The target is a ferredoxin from Bacillota, with this sequence: MKYFTYVDRENCISCAACGAAAPNLFKYDVKDIAYACLDNNNGNAPIPFDEIENLNDAFEGCPTESIKISKIPFDDKEEW

The starting binder is an antibody Fv: VH: QVQLQQWGAGLLKPSETLSLTCAVYGGSFSKYLWSWIRQPPGKGLEWIGEIVSTGFTKYNPSLKSRVTISVDTSKNQFSLKLSSVTAADTAVYYCARAKLILYTFSFDNWGQGTLVTVSS VL: DVVMTQSPLSLPVTPGEPASISCRSSQSSGSFRLSRRVDWYLQKPGQSPQLLIYLASNRASGVPDRFSGSGSGTDFTLKISRVEAEDVGVYYCMQRLRSIYTFGQGTKVEIK

Computed backbone of the complex, before any changes:
Amino acid sequence: MKYFTYVDRENCISCAACGAAAPNLFKYDVKDIAYACLDNNNGNAPIPFDEIENLNDAFEGCPTESIKISKIPFDDKEEW
Amino acid sequence: QVQLQQWGAGLLKPSETLSLTCAVYGGSFSKYLWSWIRQPPGKGLEWIGEIVSTGFTKYNPSLKSRVTISVDTSKNQFSLKLSSVTAADTAVYYCARAKLILYTFSFDNWGQGTLVTVSS
Amino acid sequence: DVVMTQSPLSLPVTPGEPASISCRSSQSSGSFRLSRRVDWYLQKPGQSPQLLIYLASNRASGVPDRFSGSGSGTDFTLKISRVEAEDVGVYYCMQRLRSIYTFGQGTKVEIK
């Protein structure tokens, strides 16, 4: 089972919760906005199996629902 | 060092709208979560909802249909409105800040509390 | 929905004696290191609640070391090694899960 993630940076309030839950998946830029660090927030890098619980904790803990998760790469999602 | 000061009307009649305001002093408004929590007389604490500086809200599902929380970032204030009150809404209402401490959001600062009484 | 259940609800104590309060959550707050995301709050008579313990076992700033917490998953315990008169009040456990905060019913600690 593969998962992919990115941060909707427009909605991030820089609370640091996602990096606390998943320090290997989320980092902060110079403005303290979170990003998914495996592929510079593109949402196309598969999440390591041993990080999936951390990803879920970051997702559920985000106070603004800014963390997005998909079972397919985000570039493979078609736009309507 | 951060201090929360709250105010609002303390006596309401049934069907009125409860309205409270909390002002934040001595700290940043961004990066934190801002909650309202209530405590009926002699009872326990009940979380009402939270707001962030962008206006994004989350509400206790049991109250969601009657609750509106708003923010005014220019004044470092956030407010609670609870519509259609009944005697069951009589409580001390607290505003509180949740700060991320290690892995968890904890209510590290609380307002002084405001008793709101809804007459029968 | 999360339910936090405290025991006992009333705890009369003699000064200098230990006290222990348990809290059980209906759902863990996370996996492994995140399964400890339970706080304890103390509300002294006539005051607002104050943070006492966070992450099950970490004392908040200014909290005396006679207070200790433990637990993970769904079972948590707050202990006071030697109760002092200033420790009276109502103790609440709390868990945040999926942005919802749930408090226990409270445990009233009082001097007998």
């Amino acid at each position: 089972m593969k998962y992919f993630t990115y941060v909707d940076r427009e909605n991030c309030i820089s609370c640091a919760a996602c990096g606390a839950a998943a320090p290997n998946l989320f980092k902060y830029d110079v403005k303290d906005i979170a990003y998914a660090c495996l592929d510079n927030n593109n949402g196309n890098a598969p999440i390591p199996f041993d990080e999936i619980e951390n990803l879920n904790d970051a997702f559920e803990g985000c106070p603004t629902e800014s963390i997005k998760i998909s079972k397919i790469p985000f570039d493979d999602k078609e736009e309507w | 060092q951060v201090q929360l000061q709250q105010w609002g009307a303390g006596l309401l009649k049934p069907s009125e709208t409860l309205s409270l305001t909390c002002a934040v002093y001595g700290g940043s408004f961004s990066k934190y979560l801002w909650s309202w929590i209530r405590q009926p007389p002699g009872k326990g604490l009940e979380w009402i909802g939270e707001i962030v500086s962008t206006g994004f809200t989350k509400y206790n599902p049991s109250l969601k249909s009657r609750v509106t929380i708003s923010v005014d970032t220019s004044k470092n204030q956030f407010s609670l409105k609870l519509s259609s009150v009944t005697a069951a809404d009589t409580a001390v209402y607290y505003c509180a800040r949740a700060k991320l401490i290690l892995y968890t959001f904890s209510f590290d600062n609380w307002g002084q509390g405001t008793l709101v009484t809804v007459s029968s | 929905d999360v339910v936090m259940t405290q025991s006992p609800l009333s705890l009369p104590v003699t000064p200098g004696e230990p006290a222990s309060i348990s809290c059980r959550s209906s759902q863990s707050s996370g996996s492994f290191r995140l399964s400890r995301r339970v706080d304890w709050y103390l509300q002294k008579p006539g005051q607002s609640p104050q943070l006492l313990i966070y992450l099950a076992s970490n004392r908040a700033s200014g909290v005396p070391d006679r207070f200790s917490g433990s637990g993970s998953g769904t079972d948590f315990t707050l202990k006071i090694s030697r109760v002092e008169a200033e420790d009276v009040g109502v103790y609440y456990c709390m868990q945040r899960l999926r942005s919802i905060y749930t408090f226990g019913q409270g445990t009233k600690v009082e001097i007998k």

Let's begin with the site. The antibody's heavy chain (HC) covers two target loops, I13 to A16 and P63 to E65, along with the helix bearing A17 and A20. Its light chain (LC) faces A21 and an acidic helix carrying E53, D57 and E60. Antibody residues are marked HC or LC and numbered sequentially along each chain, and unmarked residues belong to the target. Every structure and outcome we discuss is computed, and none has been measured.

Round one, HC L102I/LC R96Y, leaves predicted binding about the same. Both HC 102 side chains only graze A20. At LC 96, arginine's hydrogen bond to the G61 backbone gives way to a faint touch of tyrosine on P63. With other contacts coming and going, that bond seems replaceable here. The starting design remains our baseline, the best so far, on which each round builds.

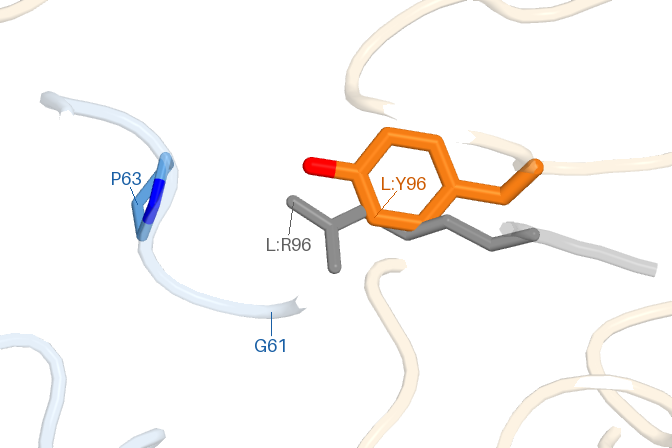
LC R96Y near target G61 and P63, with the old side chain gray, the new one orange and target residues blue. Throughout, dashed lines are the polar contacts of just the one model drawn; the text follows the consensus of the predictions, so the two can differ.

In round two, HC V52Y/Y103N is predicted to weaken binding. HC V52 rests against I13 and T64, while the larger tyrosine hydrogen-bonds to the I13 backbone and leaves T64. HC N103 trades packing on A20 for A21 and a hydrogen bond to D57. The pose shifts, and HC F56 and HC K58 lose their packing on E65. The new bonds may not repay that disruption, and we keep neither mutation.

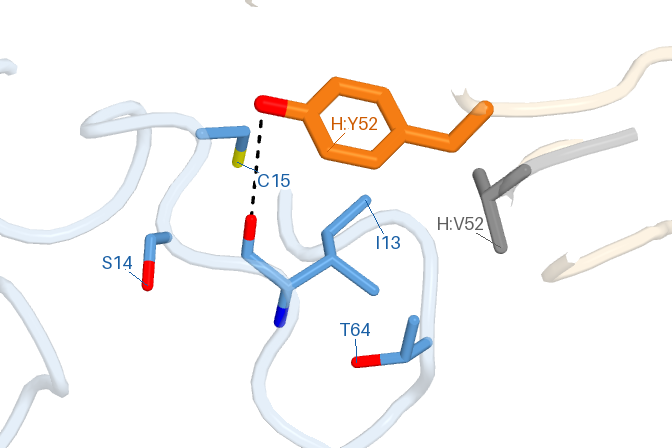
HC V52Y with target I13, S14, C15 and T64.

Next comes HC V52T/LC R98Y, which the calculation treats as roughly neutral. Threonine, shaped much like valine, preserves the packing on I13 and T64. The tyrosine stays against E60 but cannot make arginine's salt bridge. LC R37 forms one with E60 instead, which may compensate. The baseline stands.

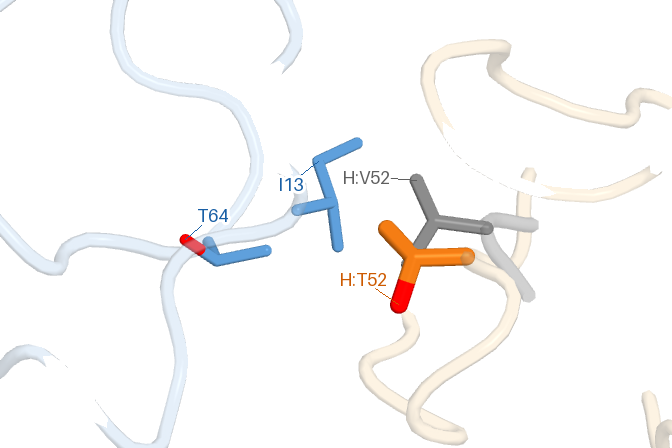
HC V52T with target I13 and T64.

Round four tries HC L102G alone, and it is predicted to bind more tightly. Leucine and glycine both barely reach A20, so direct contact doesn't explain this. Nearby, HC Y103 gains packing on A21 and HC F105 on P63, while LC R37 bonds to the D57 backbone and some other contacts lapse. Perhaps CDR-H3 settles differently with glycine. This becomes the baseline.

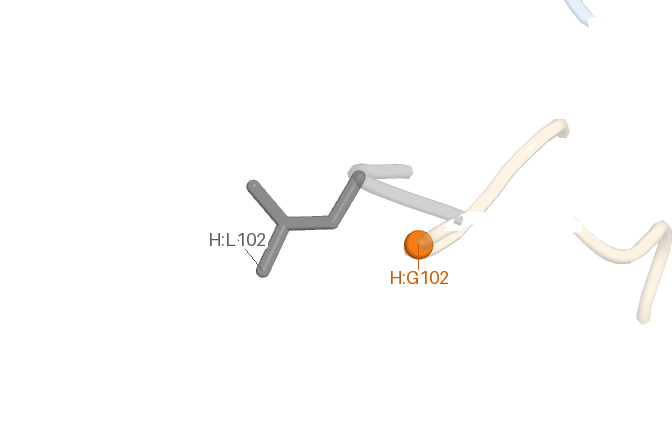
HC L102G, with no target residue close enough to draw.

HC K31V/LC S99F, in round five, is disfavored by the calculation. Valine keeps HC 31 against S14 but gives up the salt bridge to D32. Phenylalanine at LC 99 packs on E60 and E65, which serine did not, yet LC R96 loses its bond to G61 and LC R98 its packing on E60. Lost charge or crowding by the ring could be responsible, and both mutations are dropped.

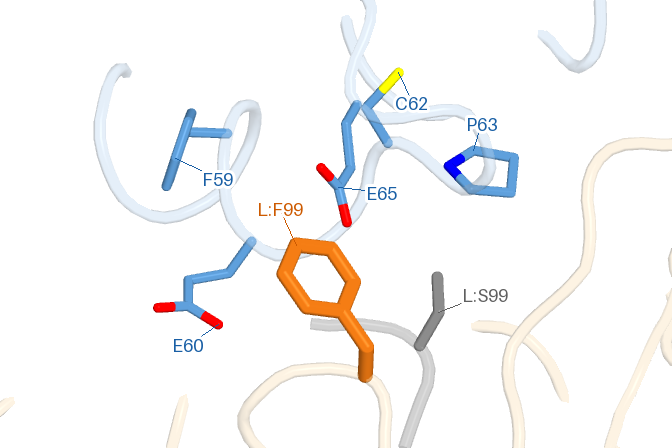
LC S99F with target F59, E60, C62, P63 and E65.

Round six gives us LC R33I/R96Q, a poorer predicted binder. In the baseline, LC R33 hydrogen-bonds to N54 and the A21 backbone and forms a salt bridge with D57. Isoleucine offers only a bond from its own backbone to N56, and LC Q96 has no lasting contact to replace the G61 bond. Taking two positive charges away from an acidic surface is a plausible cost, so both arginines stay.

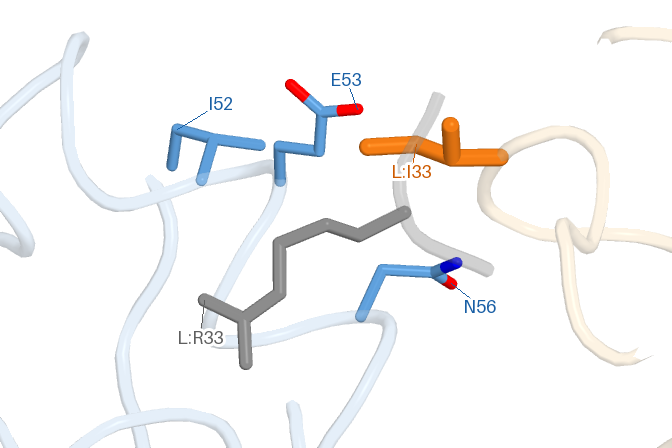
LC R33I with target I52, E53 and N56, the old binder laid onto the new pose.

HC V52T returns in round seven, now by itself, and is predicted to weaken binding. Both side chains pack on I13, and HC T54 joins in, so no lost contact accounts for it. A hydroxyl may be less comfortable than a methyl beside that hydrophobic isoleucine. Round three had a different baseline and a second mutation, either of which could have hidden the cost. Valine stays.

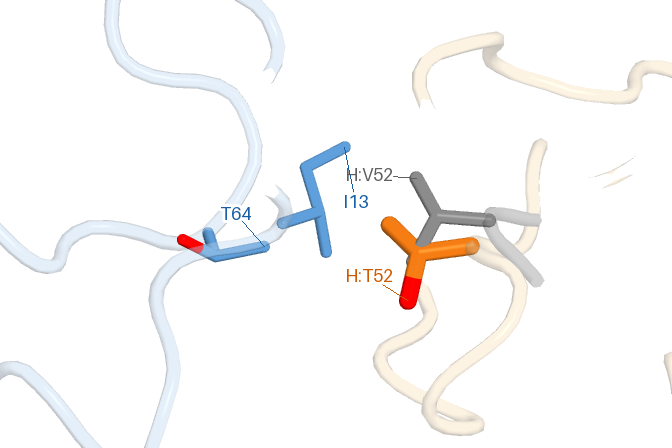
HC V52T on the updated baseline, with target I13 and T64.

For round eight we have HC L100I/LC L97F, which the calculation disfavors. HC L100 lies against A16 and A17, but isoleucine, branching nearer the backbone, reaches only A17. LC F97 loses leucine's slight touch on E60. The pair loses contact and adds none, and we leave it behind.

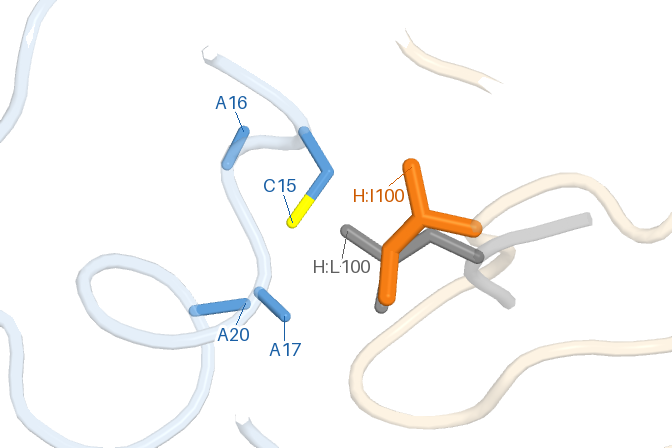
HC L100I with target C15, A16, A17 and A20.

In round nine, HC T54A is predicted to bind more weakly. Threonine and alanine each just brush I13, so the contacts offer no explanation. Threonine might help shape CDR-H2, and it remains in place.

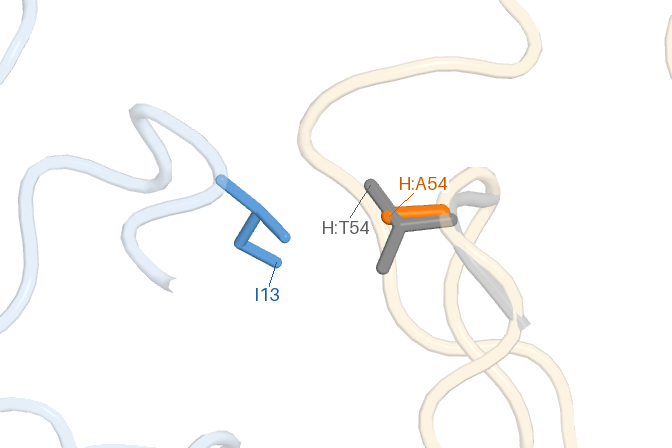
HC T54A beside target I13.

Round ten, HC Y32F, makes little predicted difference. The tyrosine has no stable contact with the target, and phenylalanine merely grazes I13. The hydroxyl appears to matter little, and the baseline is unchanged.

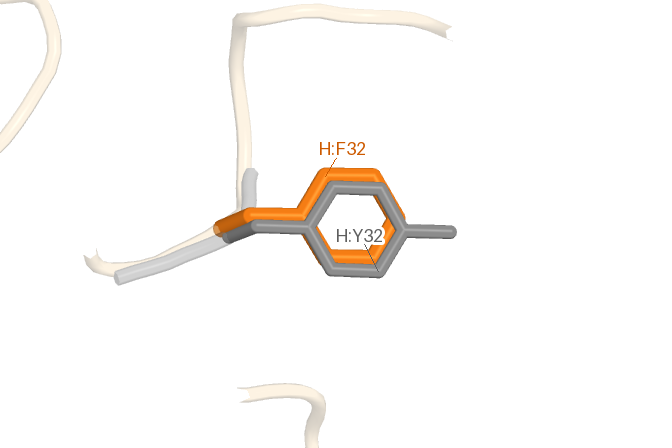
HC Y32F, with no target residue near enough to show.

With HC S53H/I101F, round eleven yields a better predicted binder. Serine at HC 53 has no persistent contact, whereas histidine packs on I13 alongside HC V52. HC 101 stays clear of the target before and after. Covering more of I13 with a ring is a reasonable explanation, though we cannot separate the two mutations. Both enter the baseline.

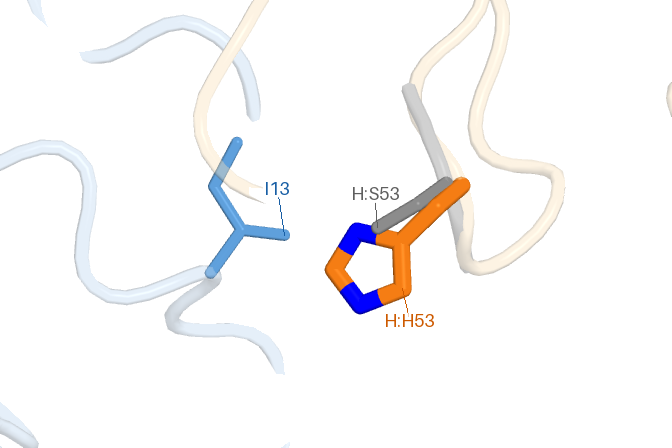
HC S53H beside target I13.

Round twelve, LC I100T/Y101T, is favored by the calculation. Neither position holds a steady target contact, old or new. The changes appear elsewhere: HC K58 gives up its salt bridge to E65, hydrogen-bonds to the backbones of C62 and P63, and packs on P63. The HC K31 salt bridge to D32 and the LC R33 bond to N54 also disappear. Smaller side chains in CDR-L3 may let the neighboring loops reseat, and we carry both threonines forward.

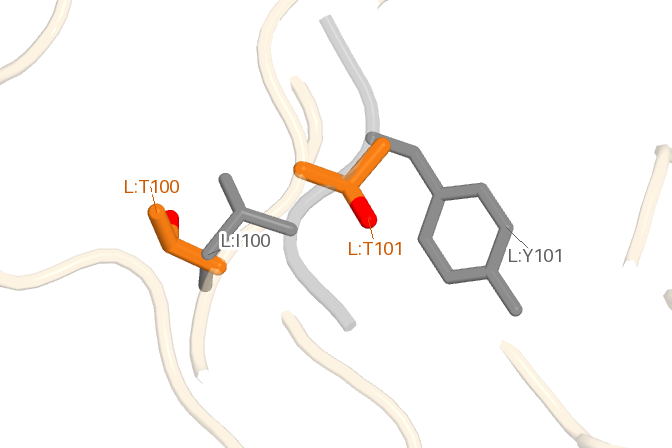
LC I100T/Y101T, with no target residue close enough to draw.

In round thirteen, the calculation disfavors HC V52E. Glutamate keeps the packing on I13 and adds T64, while HC K31 slips off S14. It also puts a negative charge against a hydrophobic side chain on an acidic protein. As with threonine, polarity seems unwelcome here, and we retain valine.

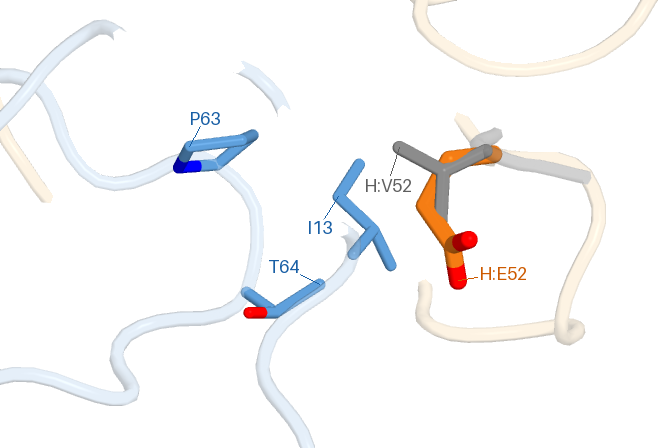
HC V52E with target I13, P63 and T64.

Round fourteen brings HC F56V/LC R98N, predicted to bind far more weakly. HC F56 spans T64 and E65, but valine reaches only T64. By now LC R98 packs on F59, E60 and E65 and makes backbone hydrogen bonds with them, despite the like charge of K68 nearby. The shorter asparagine keeps none of this. HC K58 also lets go of P63, and HC Y103 loses its packing on D57. Reach probably matters along this stretch, though we can't divide the blame. Neither mutation is kept.

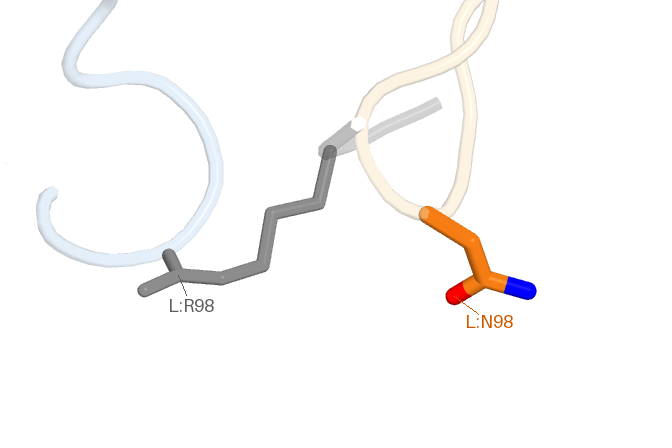
LC R98N, the old binder laid onto the new pose, with no target residue close enough to draw.

HC F56Y/G102E, in round fifteen, is about level with the baseline in the calculation. Tyrosine preserves the ring's packing on T64 and E65 and adds hydrogen bonds to both, and LC R98 gains a salt bridge to E65. HC E102, like glycine, hardly reaches A20. The added bonds may be worth little, or the glutamate may offset them. The baseline holds.

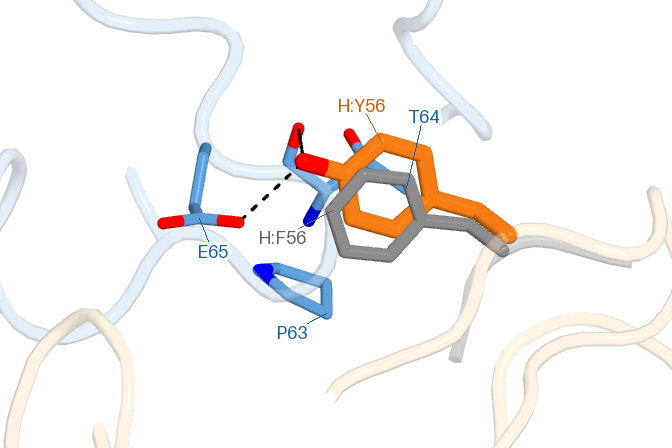
HC F56Y with target P63, T64 and E65.

Round sixteen, HC F105L/LC F32V, leaves predicted binding essentially unchanged. HC F105 contacts C15, A17 and P63, and leucine retains only P63. LC F32 lies across Y3, I52, N56 and I69, while valine just skims E53. Salt bridges return from HC K31 to D32 and HC K58 to E65, possibly making up for the lost packing. We stay with the baseline.

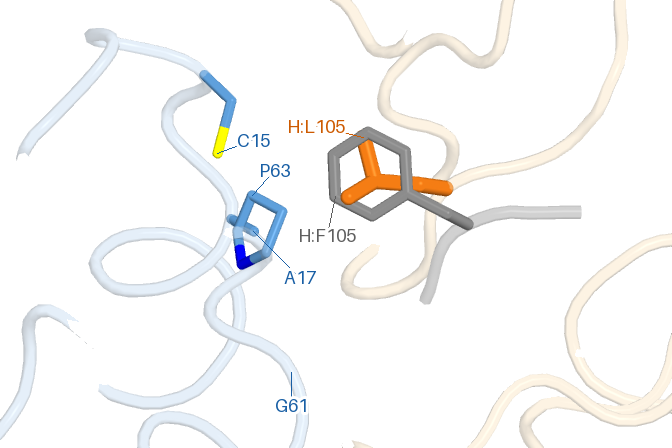
HC F105L with target C15, A17, G61 and P63.

Round seventeen tests HC H53E/LC L97R, and the prediction is again a near tie. Glutamate loses histidine's packing on I13, and arginine at LC 97 only brushes E60, as leucine did. Backbone bonds from HC K58 to P63 and LC R98 to F59 also go. The contacts don't explain the tie, which cautions us against crediting histidine alone for round eleven. Neither mutation is adopted.

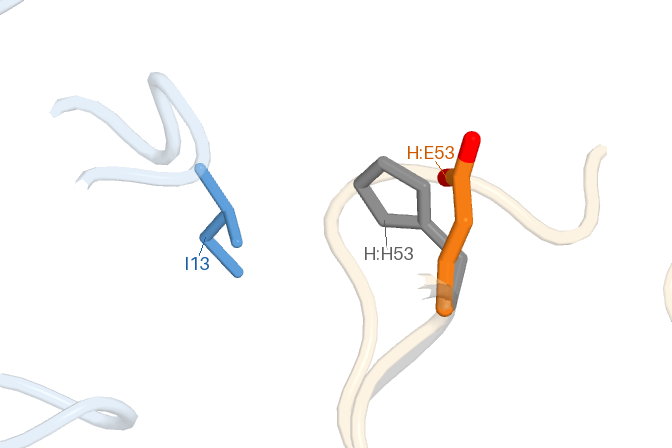
HC H53E beside target I13.

In round eighteen, HC Y103F/LC F32V is predicted to bind about as well as the baseline. Phenylalanine keeps the packing on A20, A21 and D57, losing only the hydrogen bond to D57. LC V32 again abandons the patch around I52, while LC R36 forms salt bridges with E53 and D57. That exchange may balance out, and the baseline stays.

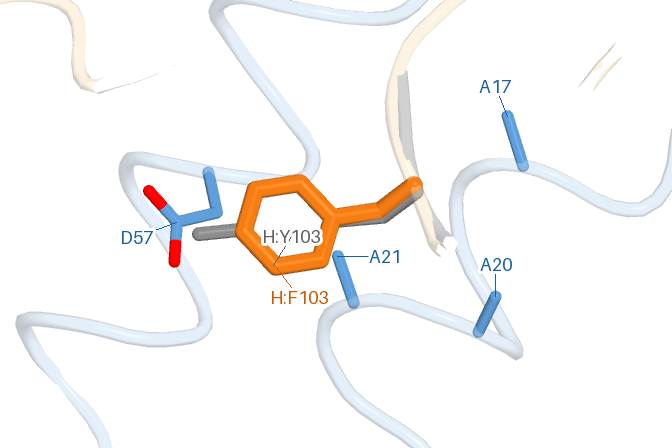
HC Y103F with target A17, A20, A21 and D57.

Our best design is therefore the one from round twelve, carrying HC S53H/I101F/L102G and LC I100T/Y101T. It is a far better predicted binder than the start, with a confidently modelled interface.

Here is its sequence: VH: QVQLQQWGAGLLKPSETLSLTCAVYGGSFSKYLWSWIRQPPGKGLEWIGEIVHTGFTKYNPSLKSRVTISVDTSKNQFSLKLSSVTAADTAVYYCARAKLFGYTFSFDNWGQGTLVTVSS VL: DVVMTQSPLSLPVTPGEPASISCRSSQSSGSFRLSRRVDWYLQKPGQSPQLLIYLASNRASGVPDRFSGSGSGTDFTLKISRVEAEDVGVYYCMQRLRSTTTFGQGTKVEIK

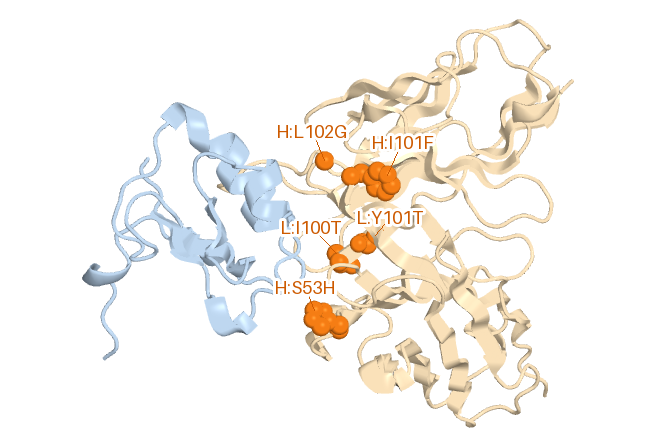
The whole final complex, with the target pale blue, the binder pale orange and side chains that differ from the start as orange spheres.

So what does this ferredoxin want? Around I13, the predictions favor a small nonpolar valine at HC 52 and threonine over alanine at HC 54, with room for histidine at HC 53. They favor keeping leucine at HC 100 against A17, and aromatic rings at HC 56 over T64 and E65 and at HC 103 over A20 and A21, with the hydroxyl optional on either. HC F105 and LC F32 add packing, but smaller hydrophobic residues are tolerated when salt bridges form elsewhere.

Toward the acidic helix and the loop after it, the predictions favor long, positive side chains: LC R33, LC R37, LC R98 and HC K58, several of which engage the target's backbone. They also favor glycine over leucine at HC 102 and the threonine pair at LC 100 and 101, positions with little or no contact of their own. What they advise against is a polar or charged residue at HC 52, removing the LC 33 and 96 arginines together and, above all, shortening HC 56 and LC 98 at once.